# Minibinder mutations against a heme NO-binding domain protein

The target is a heme NO-binding domain-containing protein from Paracoccaceae.

Target sequence: MHGLVNKAIQAFVIGAHGPDAWDAVATQAGVTPDGIEAFAQYDDALTERLLSAAMAHLNTSRDAILEDTGAFLVSGPSSEALRRLLRFGGQDFRDFLFSLDDLRDRARLAVDDLDLPVLHLHSAGPNSFVLDCGWTIPGCAAVVVGVLRAMADDYGVLAMMDFSDTRPDAIEITLFDDAHSAGREFELAVVR

Starting binder sequence: SRAEENEREIRRFFRRALRRAKSPEDLQWALTIVALIALIAFPDPDSGFDVDEFVREIEEALQ

The predicted pose of the binder on its target:
């Protein structure tokens, strides 16, 4: 498992529950609270121990922790600048969803060794979509749901998102009203 | 130090994206992912790496 995955879980636990919660989770998982390096490789078992410890300490499910981790990366207090950059993917949330198909290939221009999910969006109707998530990590769809819910909120779009009952690692998305589809104005000082 | 090593990797990713991207859209997404990585790698404001300043460098590179 790439160390960034473990660091993302750490960032969520610290940011949402405080450093004492992280100390407890890390200790139970068998690592020192500052022992995770962003660009190291770790056994997948460490990630599962971190998730199990967080489940026990926070009294919640594995999928809930993964969803909250994804949401925290986008909507956390330090993430405003990241949200500005993400909105460049589309003027509204619908366009943002269609930009996801190229994410992994575009990310690989910068980072060769990062195992990012392959995302593929299918239209199922004028306001209905299915997003397939291809990743080696169990629960990929939960992290992606967290990111997408946070981005829908940032665009001001009312959306429903659920795991597919029939396809593993797929997300069913329904947009109910795009009256707010204009989103927030991109504040980047893009000067021509 | 760990912070210095992490910054070196993030700056390497930034330069690689600039060199490899063939369109503004490719560069935009590649650098957005680099910004995400920087945010994850430096969650502590005491780290000595200013993520907001780094995002401004990204924004300048995209004009």
């Amino acid at each position: 498992m790439h160390g960034l995955v473990n660091k993302a879980i750490q960032a969520f636990v610290i940011g949402a529950h405080g450093p004492d919660a992280w100390d407890a989770v890390a200790t139970q998982a068998g690592v020192t609270p500052d022992g995770i390096e962003a660009f190291a490789q770790y056994d997948d078992a460490l990630t599962e121990r971190l998730l199990s410890a967080a489940m026990a300490h926070l009294n919640t499910s594995r999928d809930a922790i993964l969803e909250d981790t994804g949401a925290f990366l986008v909507s956390g207090p330090s993430s405003e600048a990241l949200r500005r950059l993400l909105r460049f993917g589309g003027q509204d949330f619908r366009d943002f969803l269609f930009s996801l198909d190229d994410l992994r290939d575009r990310a690989r221009l910068a980072v060769d060794d990062l195992d990012l999910p392959v995302l593929h969006l299918h239209s199922a109707g004028p306001n209905s979509f299915v997003l397939d998530c291809g990743w080696t990590i169990p629960g990929c769809a939960a992290v992606v749901v967290g990111v997408l819910r946070a981005m829908a909120d940032d665009y001001g779009v009312l959306a429903m998102m659920d795991f597919s009952d029939t396809r593993p690692d797929a997300i069913e998305i329904t947009l109910f009203d795009d009256a707010h589809s204009a989103g927030r104005e991109f504040e980047l000082a893009v000067v021509r | 130090s760990r912070a210095e090593e992490n910054e070196r990797e993030i700056r390497r990713f930034f330069r690689r994206a600039l060199r490899r991207a063939k369109s503004p859209e490719d560069l935009q997404w590649a650098l957005t992912i680099v910004a995400l990585i920087a945010l994850i790698a430096f969650p502590d404001p005491d780290s000595g790496f200013d993520v907001d300043e780094f995002v401004r460098e990204i924004e300048e590179a995209l004009q």

All structures and binding effects described here are predicted by computation, not measured.

## Helix 1 and its neighbours

Trial 1 makes F13A and L39N in the starting design, which serves as the reference unless a trial surpasses it. Binder Phe13 packs against target Phe39, Ala110 and Val111, and binder Leu39 against target Ser78 and Ser79. With both mutations in place, the target is predicted to be engaged about as well as by the reference, so neither is kept. Ala13 reaches only target Ala110, while Asn39 hydrogen-bonds to target Ser79, which may offset the lost packing.

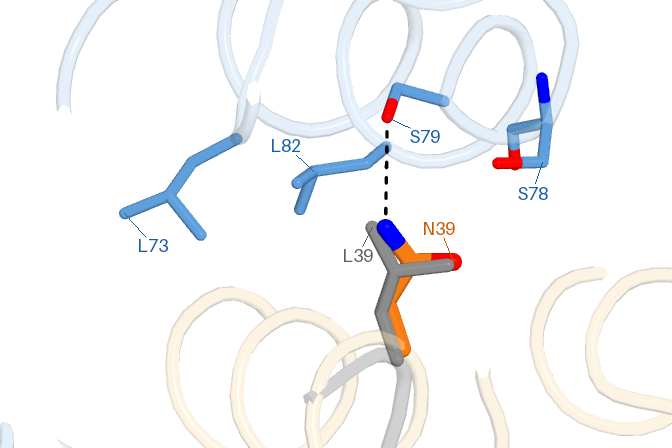
L39N beside target Ser78 and Ser79, with the old side chain in gray, the new one in orange and target residues in blue. Here and below, any dashes link polar atoms that lie close in one sampled model; only those that persist from model to model count as bonds in the text.

Trial 2 pairs L39S, beside the same serines, with I40L, where the isoleucine meets target Leu4, Lys7, Ala8 and Leu73. The changes leave predicted affinity essentially unaltered and are dropped. Leu40 retains those partners, whereas Ser39 only grazes target Ser78, suggesting that position 39 needs little bulk.

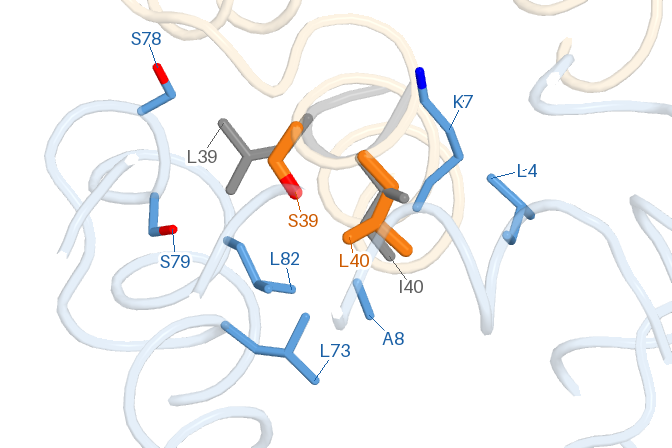
I40L and L39S with target Leu4, Lys7, Ala8, Leu73, Ser78 and Ser79.

Trial 3 combines R16G and I58L. Arg16 packs against target Leu109 and Ala110, hydrogen-bonds to the latter's backbone and forms a salt bridge with target Asp112; Ile58 touches target Leu85. The model expects binding to hold, and the reference stands. Both positions largely lose contact, but binder Ala17 gains a backbone hydrogen bond with target Leu109 and binder Leu31 reaches target Leu85, possibly compensating.

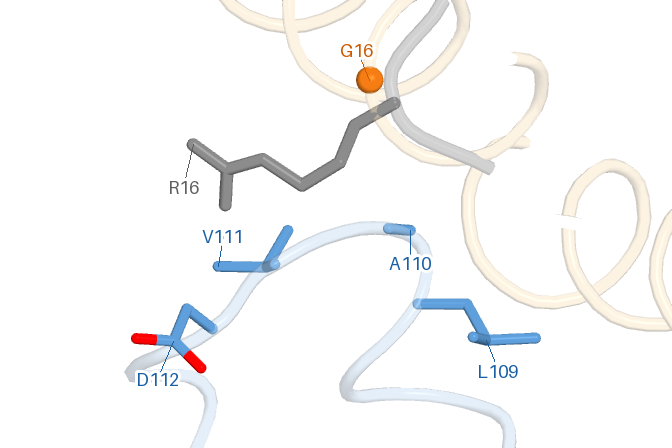
R16G near target Leu109, Ala110 and Asp112.

Trial 4 tests R20W and D26M. Arg20 hydrogen-bonds to the backbone of target Arg108 and Leu109 and pairs with target Asp112, while Asp26 pairs with target Arg106; both rest on Leu109. This binder is predicted to bind about as strongly as the reference and is set aside. Trp20 packs against target Leu109 and Met26 against target Arg106, so nonpolar contact apparently can replace these salt bridges.

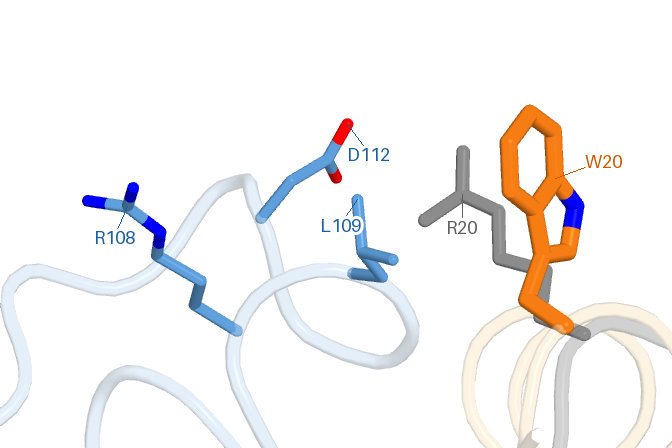
R20W beside target Arg108, Leu109 and Asp112.

Trial 5 introduces R2F and L36M. Arg2 forms a salt bridge with target Glu37 and a hydrogen bond to the backbone of target Asp34; Leu36 contacts target Leu73 and Leu82. Modelled engagement matches that of the reference, which is retained. Phe2 lies against target Gly35 and Glu37, and Met36 keeps only target Leu82. The polar bonds of Arg2 may be worth little because water competes for such groups.

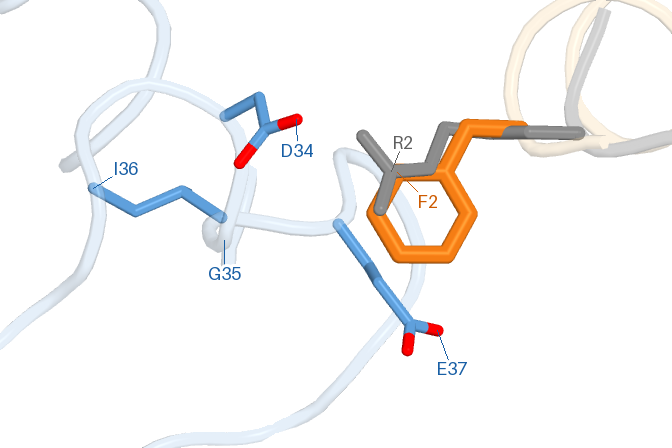
R2F near target Asp34, Gly35 and Glu37.

## Helices 2 and 3 and the ends of the interface

Trial 6 makes E25S and Q28V. Glu25 scarcely reaches target Arg106, and Gln28 packs against target Phe88 while hydrogen-bonding to the backbone of target Leu85. The pair has no clear effect on computed affinity and is not carried forward. Val28 keeps the packing but cannot form the side-chain hydrogen bond; a new one between Ser25 and target Arg106 may balance this.

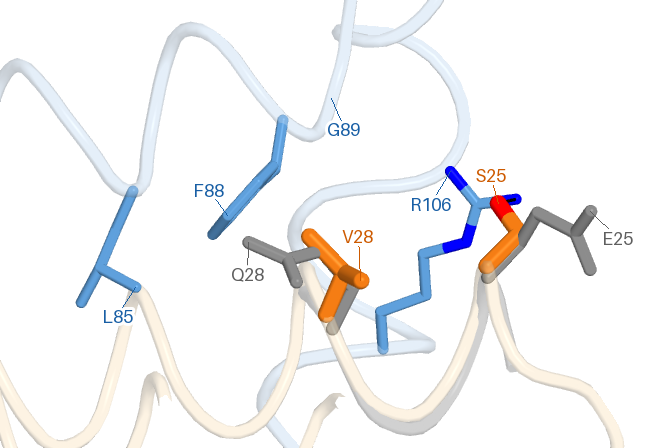
Q28V and E25S with target Leu85, Phe88 and Arg106.

Trial 7 combines D26E, at the salt bridge with target Arg106, and A35N, where the alanine brushes target Leu82 and Leu85. Binding is expected to stay level, leaving the reference unchanged. Glu26 packs against target Arg106 and Leu109 without the bridge, and Asn35 rests on target Leu85. The bridge again appears dispensable.

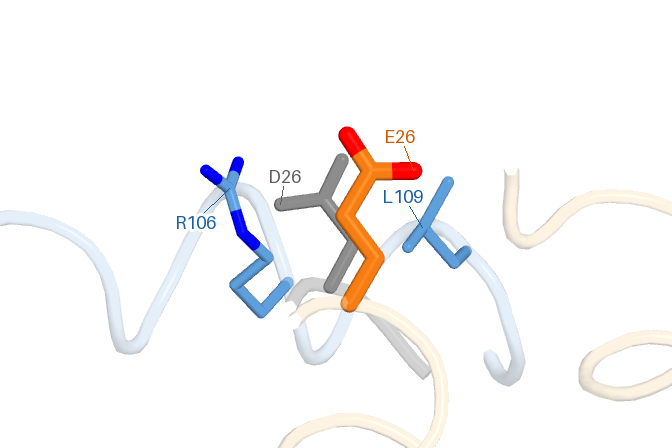
D26E beside target Arg106 and Leu109.

Trial 8 pairs R2L with E59D, altering the binder's salt bridges to target Glu37 and Arg84, respectively. The variant binds about as strongly as the reference in the prediction and is not adopted. Leu2 retains only packing against target Glu37, while Asp59 preserves its bridge and touches target Leu85. Position 2 evidently tolerates losing its charge.

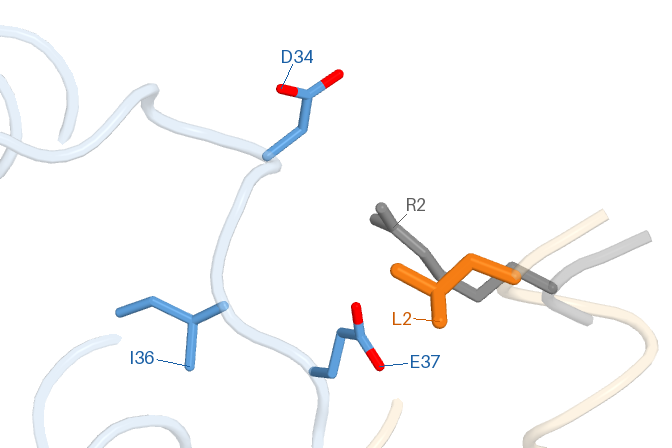
R2L near target Asp34 and Glu37.

Trial 9 tests V55I and I58K. Both original residues contact target Leu85, and Val55 also meets target Ala81. The target is predicted to be engaged equally well, so the reference stays. Ile55 keeps both partners, but Lys58 makes no lasting contact. As in trial 3, binder Leu31 reaches target Leu85 and may cover for position 58.

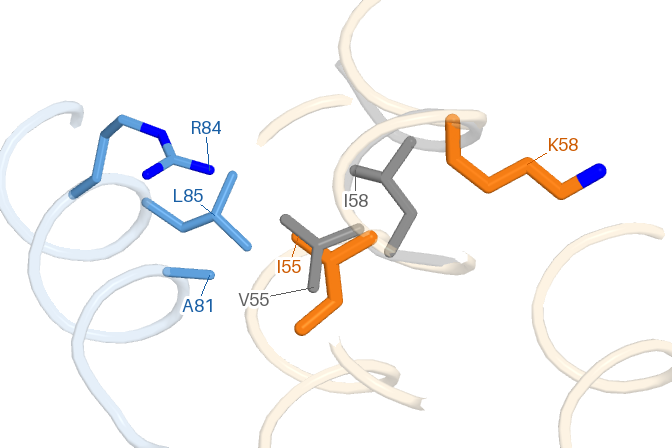
V55I and I58K with target Ala81, Arg84 and Leu85.

Trial 10 introduces Q28E, at the contact with target Leu85 and Phe88, and A41G, where the alanine touches target Phe39. Predicted affinity is about the same, and both are discarded. Glu28 still packs against target Phe88, while Gly41 merely skims target Lys7 and Ala38. Glutamate cannot normally donate a hydrogen bond, but binder Thr32 now bonds to the target Leu85 backbone, perhaps substituting.

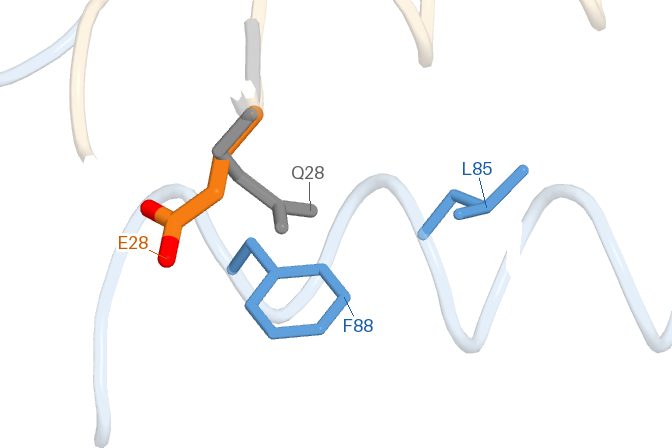
Q28E beside target Leu85 and Phe88.

Trial 11 makes R16K, beside target Leu109, Ala110 and Asp112, and I37V, where the isoleucine contacts target Leu4, Phe39 and Leu114. The model expects binding to hold, and neither is kept. Lys16 retains only the salt bridge to target Asp112, and Val37 no longer reaches target Leu114. The contacts do not explain why these losses are tolerated.

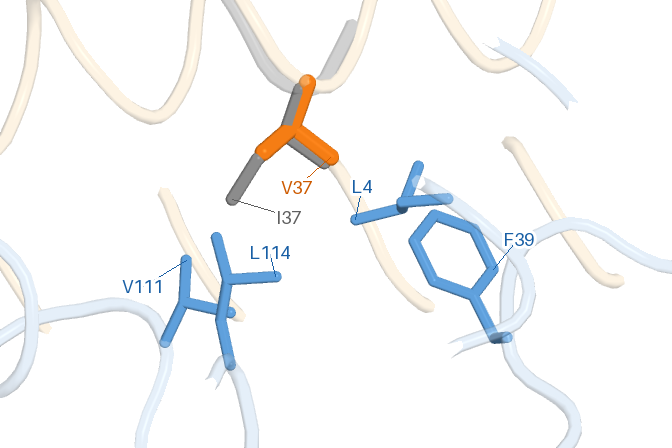
I37V among target Leu4, Phe39, Val111 and Leu114.

Trial 12 combines D26E, next to target Arg106 and Leu109, with T32E, where the threonine lies against target Leu85 and Leu86. This binder is predicted to bind more weakly than the reference and is rejected. Glu26 touches only target Leu109, and Glu32 sits against both of the threonine's partners. Binder Gln28 loses target Phe88, and binder Trp29 loses target Leu86 and Gly89. Since D26E is tolerated in trial 7, the likelier cause is the cost of placing a charge among leucines, although T32E is not tested alone.

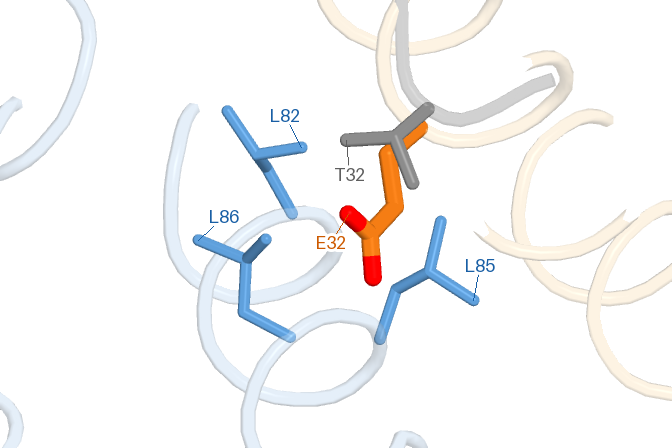
T32E against target Leu82, Leu85 and Leu86.

Trial 13 tests A41F and E59Y. Ala41 touches target Phe39, and Glu59 pairs with target Arg84. With these mutations, modelled engagement is worse than for the reference, which remains in place. Phe41 packs against target Ala38 and Phe39, but binder Asn6 and Glu9 lose that phenylalanine. Tyr59 trades the salt bridge for a hydrogen bond and packs against target Arg84, Leu85 and Phe88. Crowding at position 41 or the lost charge pair could be responsible.

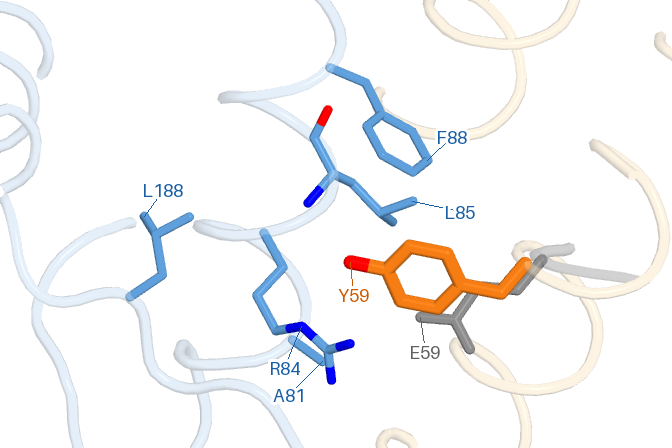
E59Y near target Arg84, Leu85 and Phe88.

## The hydrophobic contacts along the three helices

Trial 14 pairs I10E with L36W. Ile10 contacts target Phe39, and Leu36 contacts target Leu73 and Leu82. The changes do not appreciably alter predicted affinity and are dropped. Glu10 nearly loses target Phe39, while Trp36 keeps both leucines, adds target Leu86 and hydrogen-bonds to the target Leu73 backbone. A loss and a gain may cancel here.

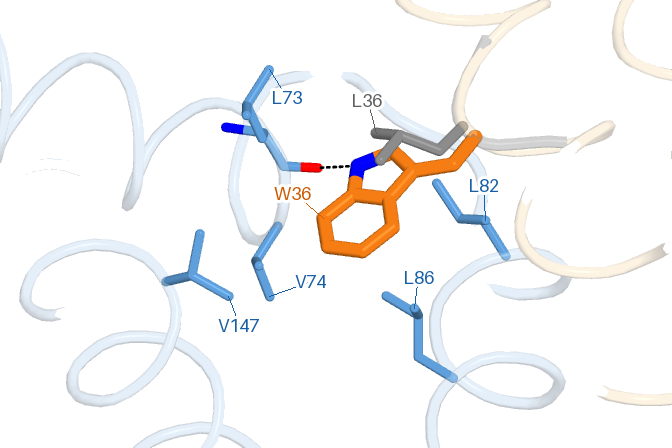
L36W among target Leu73, Leu82 and Leu86.

Trial 15 makes F13L and A17L. Both original residues touch target Ala110, and Phe13 also meets target Phe39 and Val111. Binding is expected to remain similar, so the reference stands. Leu13 now contacts target Leu114 and Leu17 target Leu109, while binder Arg16 loses its hydrogen bond to target Ala110. The contacts seem redistributed without net benefit.

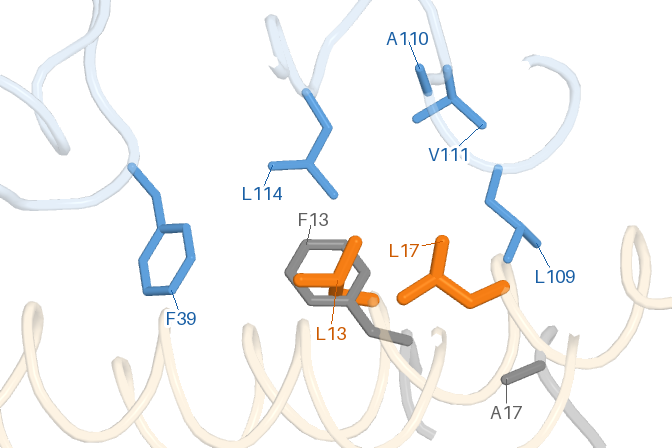
F13L and A17L with target Phe39, Leu109, Ala110, Val111 and Leu114.

Trial 16 combines F13L, at that same site, with V51F, where the valine has no persistent target contact. This binder is predicted to bind more strongly than the reference and replaces it, carrying both mutations forward. Leu13 keeps only target Val111, Phe51 reaches target Ala81, and binder Leu62 gains target Phe88. Added nonpolar contact along helix 3 is a plausible cause, given that F13L brings no gain in trial 15, but neither mutation is isolated.

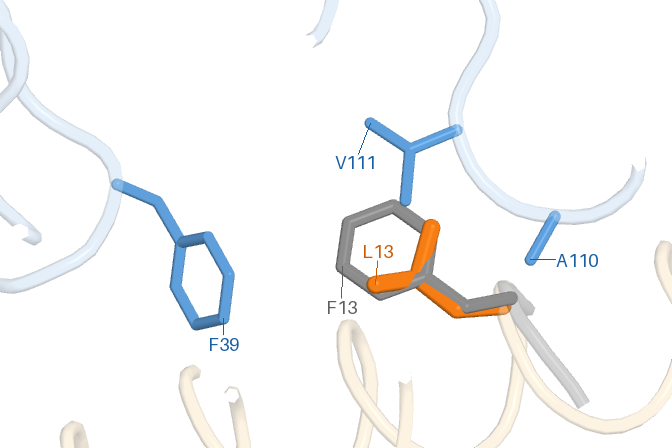
F13L beside target Phe39, Ala110 and Val111.

Trial 17 adds E25A and Q28F to the new reference. Glu25 only grazes target Arg106, and Gln28 packs against target Phe88 and hydrogen-bonds to the target Leu85 backbone. With both in place, the target is predicted to be engaged better than by the reference, and both are kept. Ala25 packs against target Arg106, while Phe28 spreads across target Leu86, Phe88 and Gly89. The ring may cover nonpolar surface that valine and glutamate miss in trials 6 and 10, though E25A could share the credit.

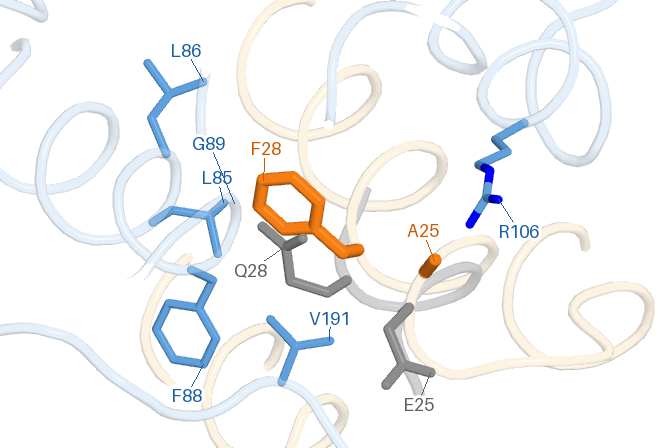
Q28F and E25A with target Leu86, Phe88, Gly89 and Arg106.

## What the target favors

The best design overall carries F13L, E25A, Q28F and V51F and is predicted to bind better than the starting design.

Final binder sequence: SRAEENEREIRRLFRRALRRAKSPADLFWALTIVALIALIAFPDPDSGFDFDEFVREIEEALQ

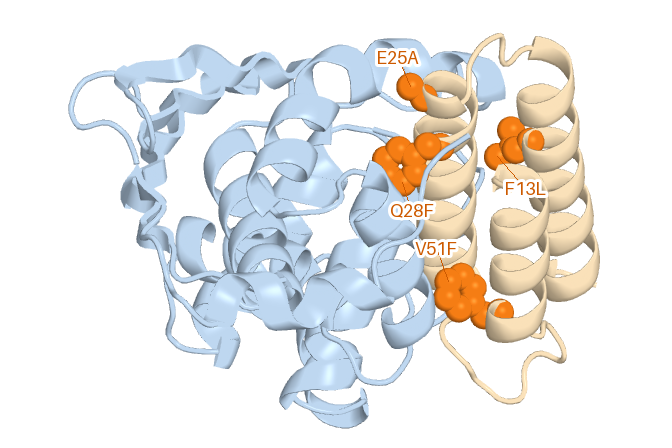
The final complex, with the target in pale blue, the binder in pale orange and side chains that differ from the start as orange spheres.

The predictions favor a largely hydrophobic face on binder helix 2. Trp29 lies against target Leu86, Phe96, Leu100 and Leu103, and Ile33 against target Ala107; neither is mutated, so their importance is inferred from structure. Binder positions 36, 37 and 40 accept several nonpolar side chains facing target Leu73, Phe39 and Leu4. The predicted gains come from aromatic residues at binder positions 28 and 51, near target Phe88 and Ala81, paired respectively with alanine at 25 and leucine at 13.

The salt bridges at binder positions 2, 16, 20 and 26 appear replaceable, and positions 39 and 58 are permissive. The predictions favor keeping binder position 32 uncharged against the target's leucines. They also caution against combining a bulky residue at 41 with loss of the acid at 59, which pairs with target Arg84.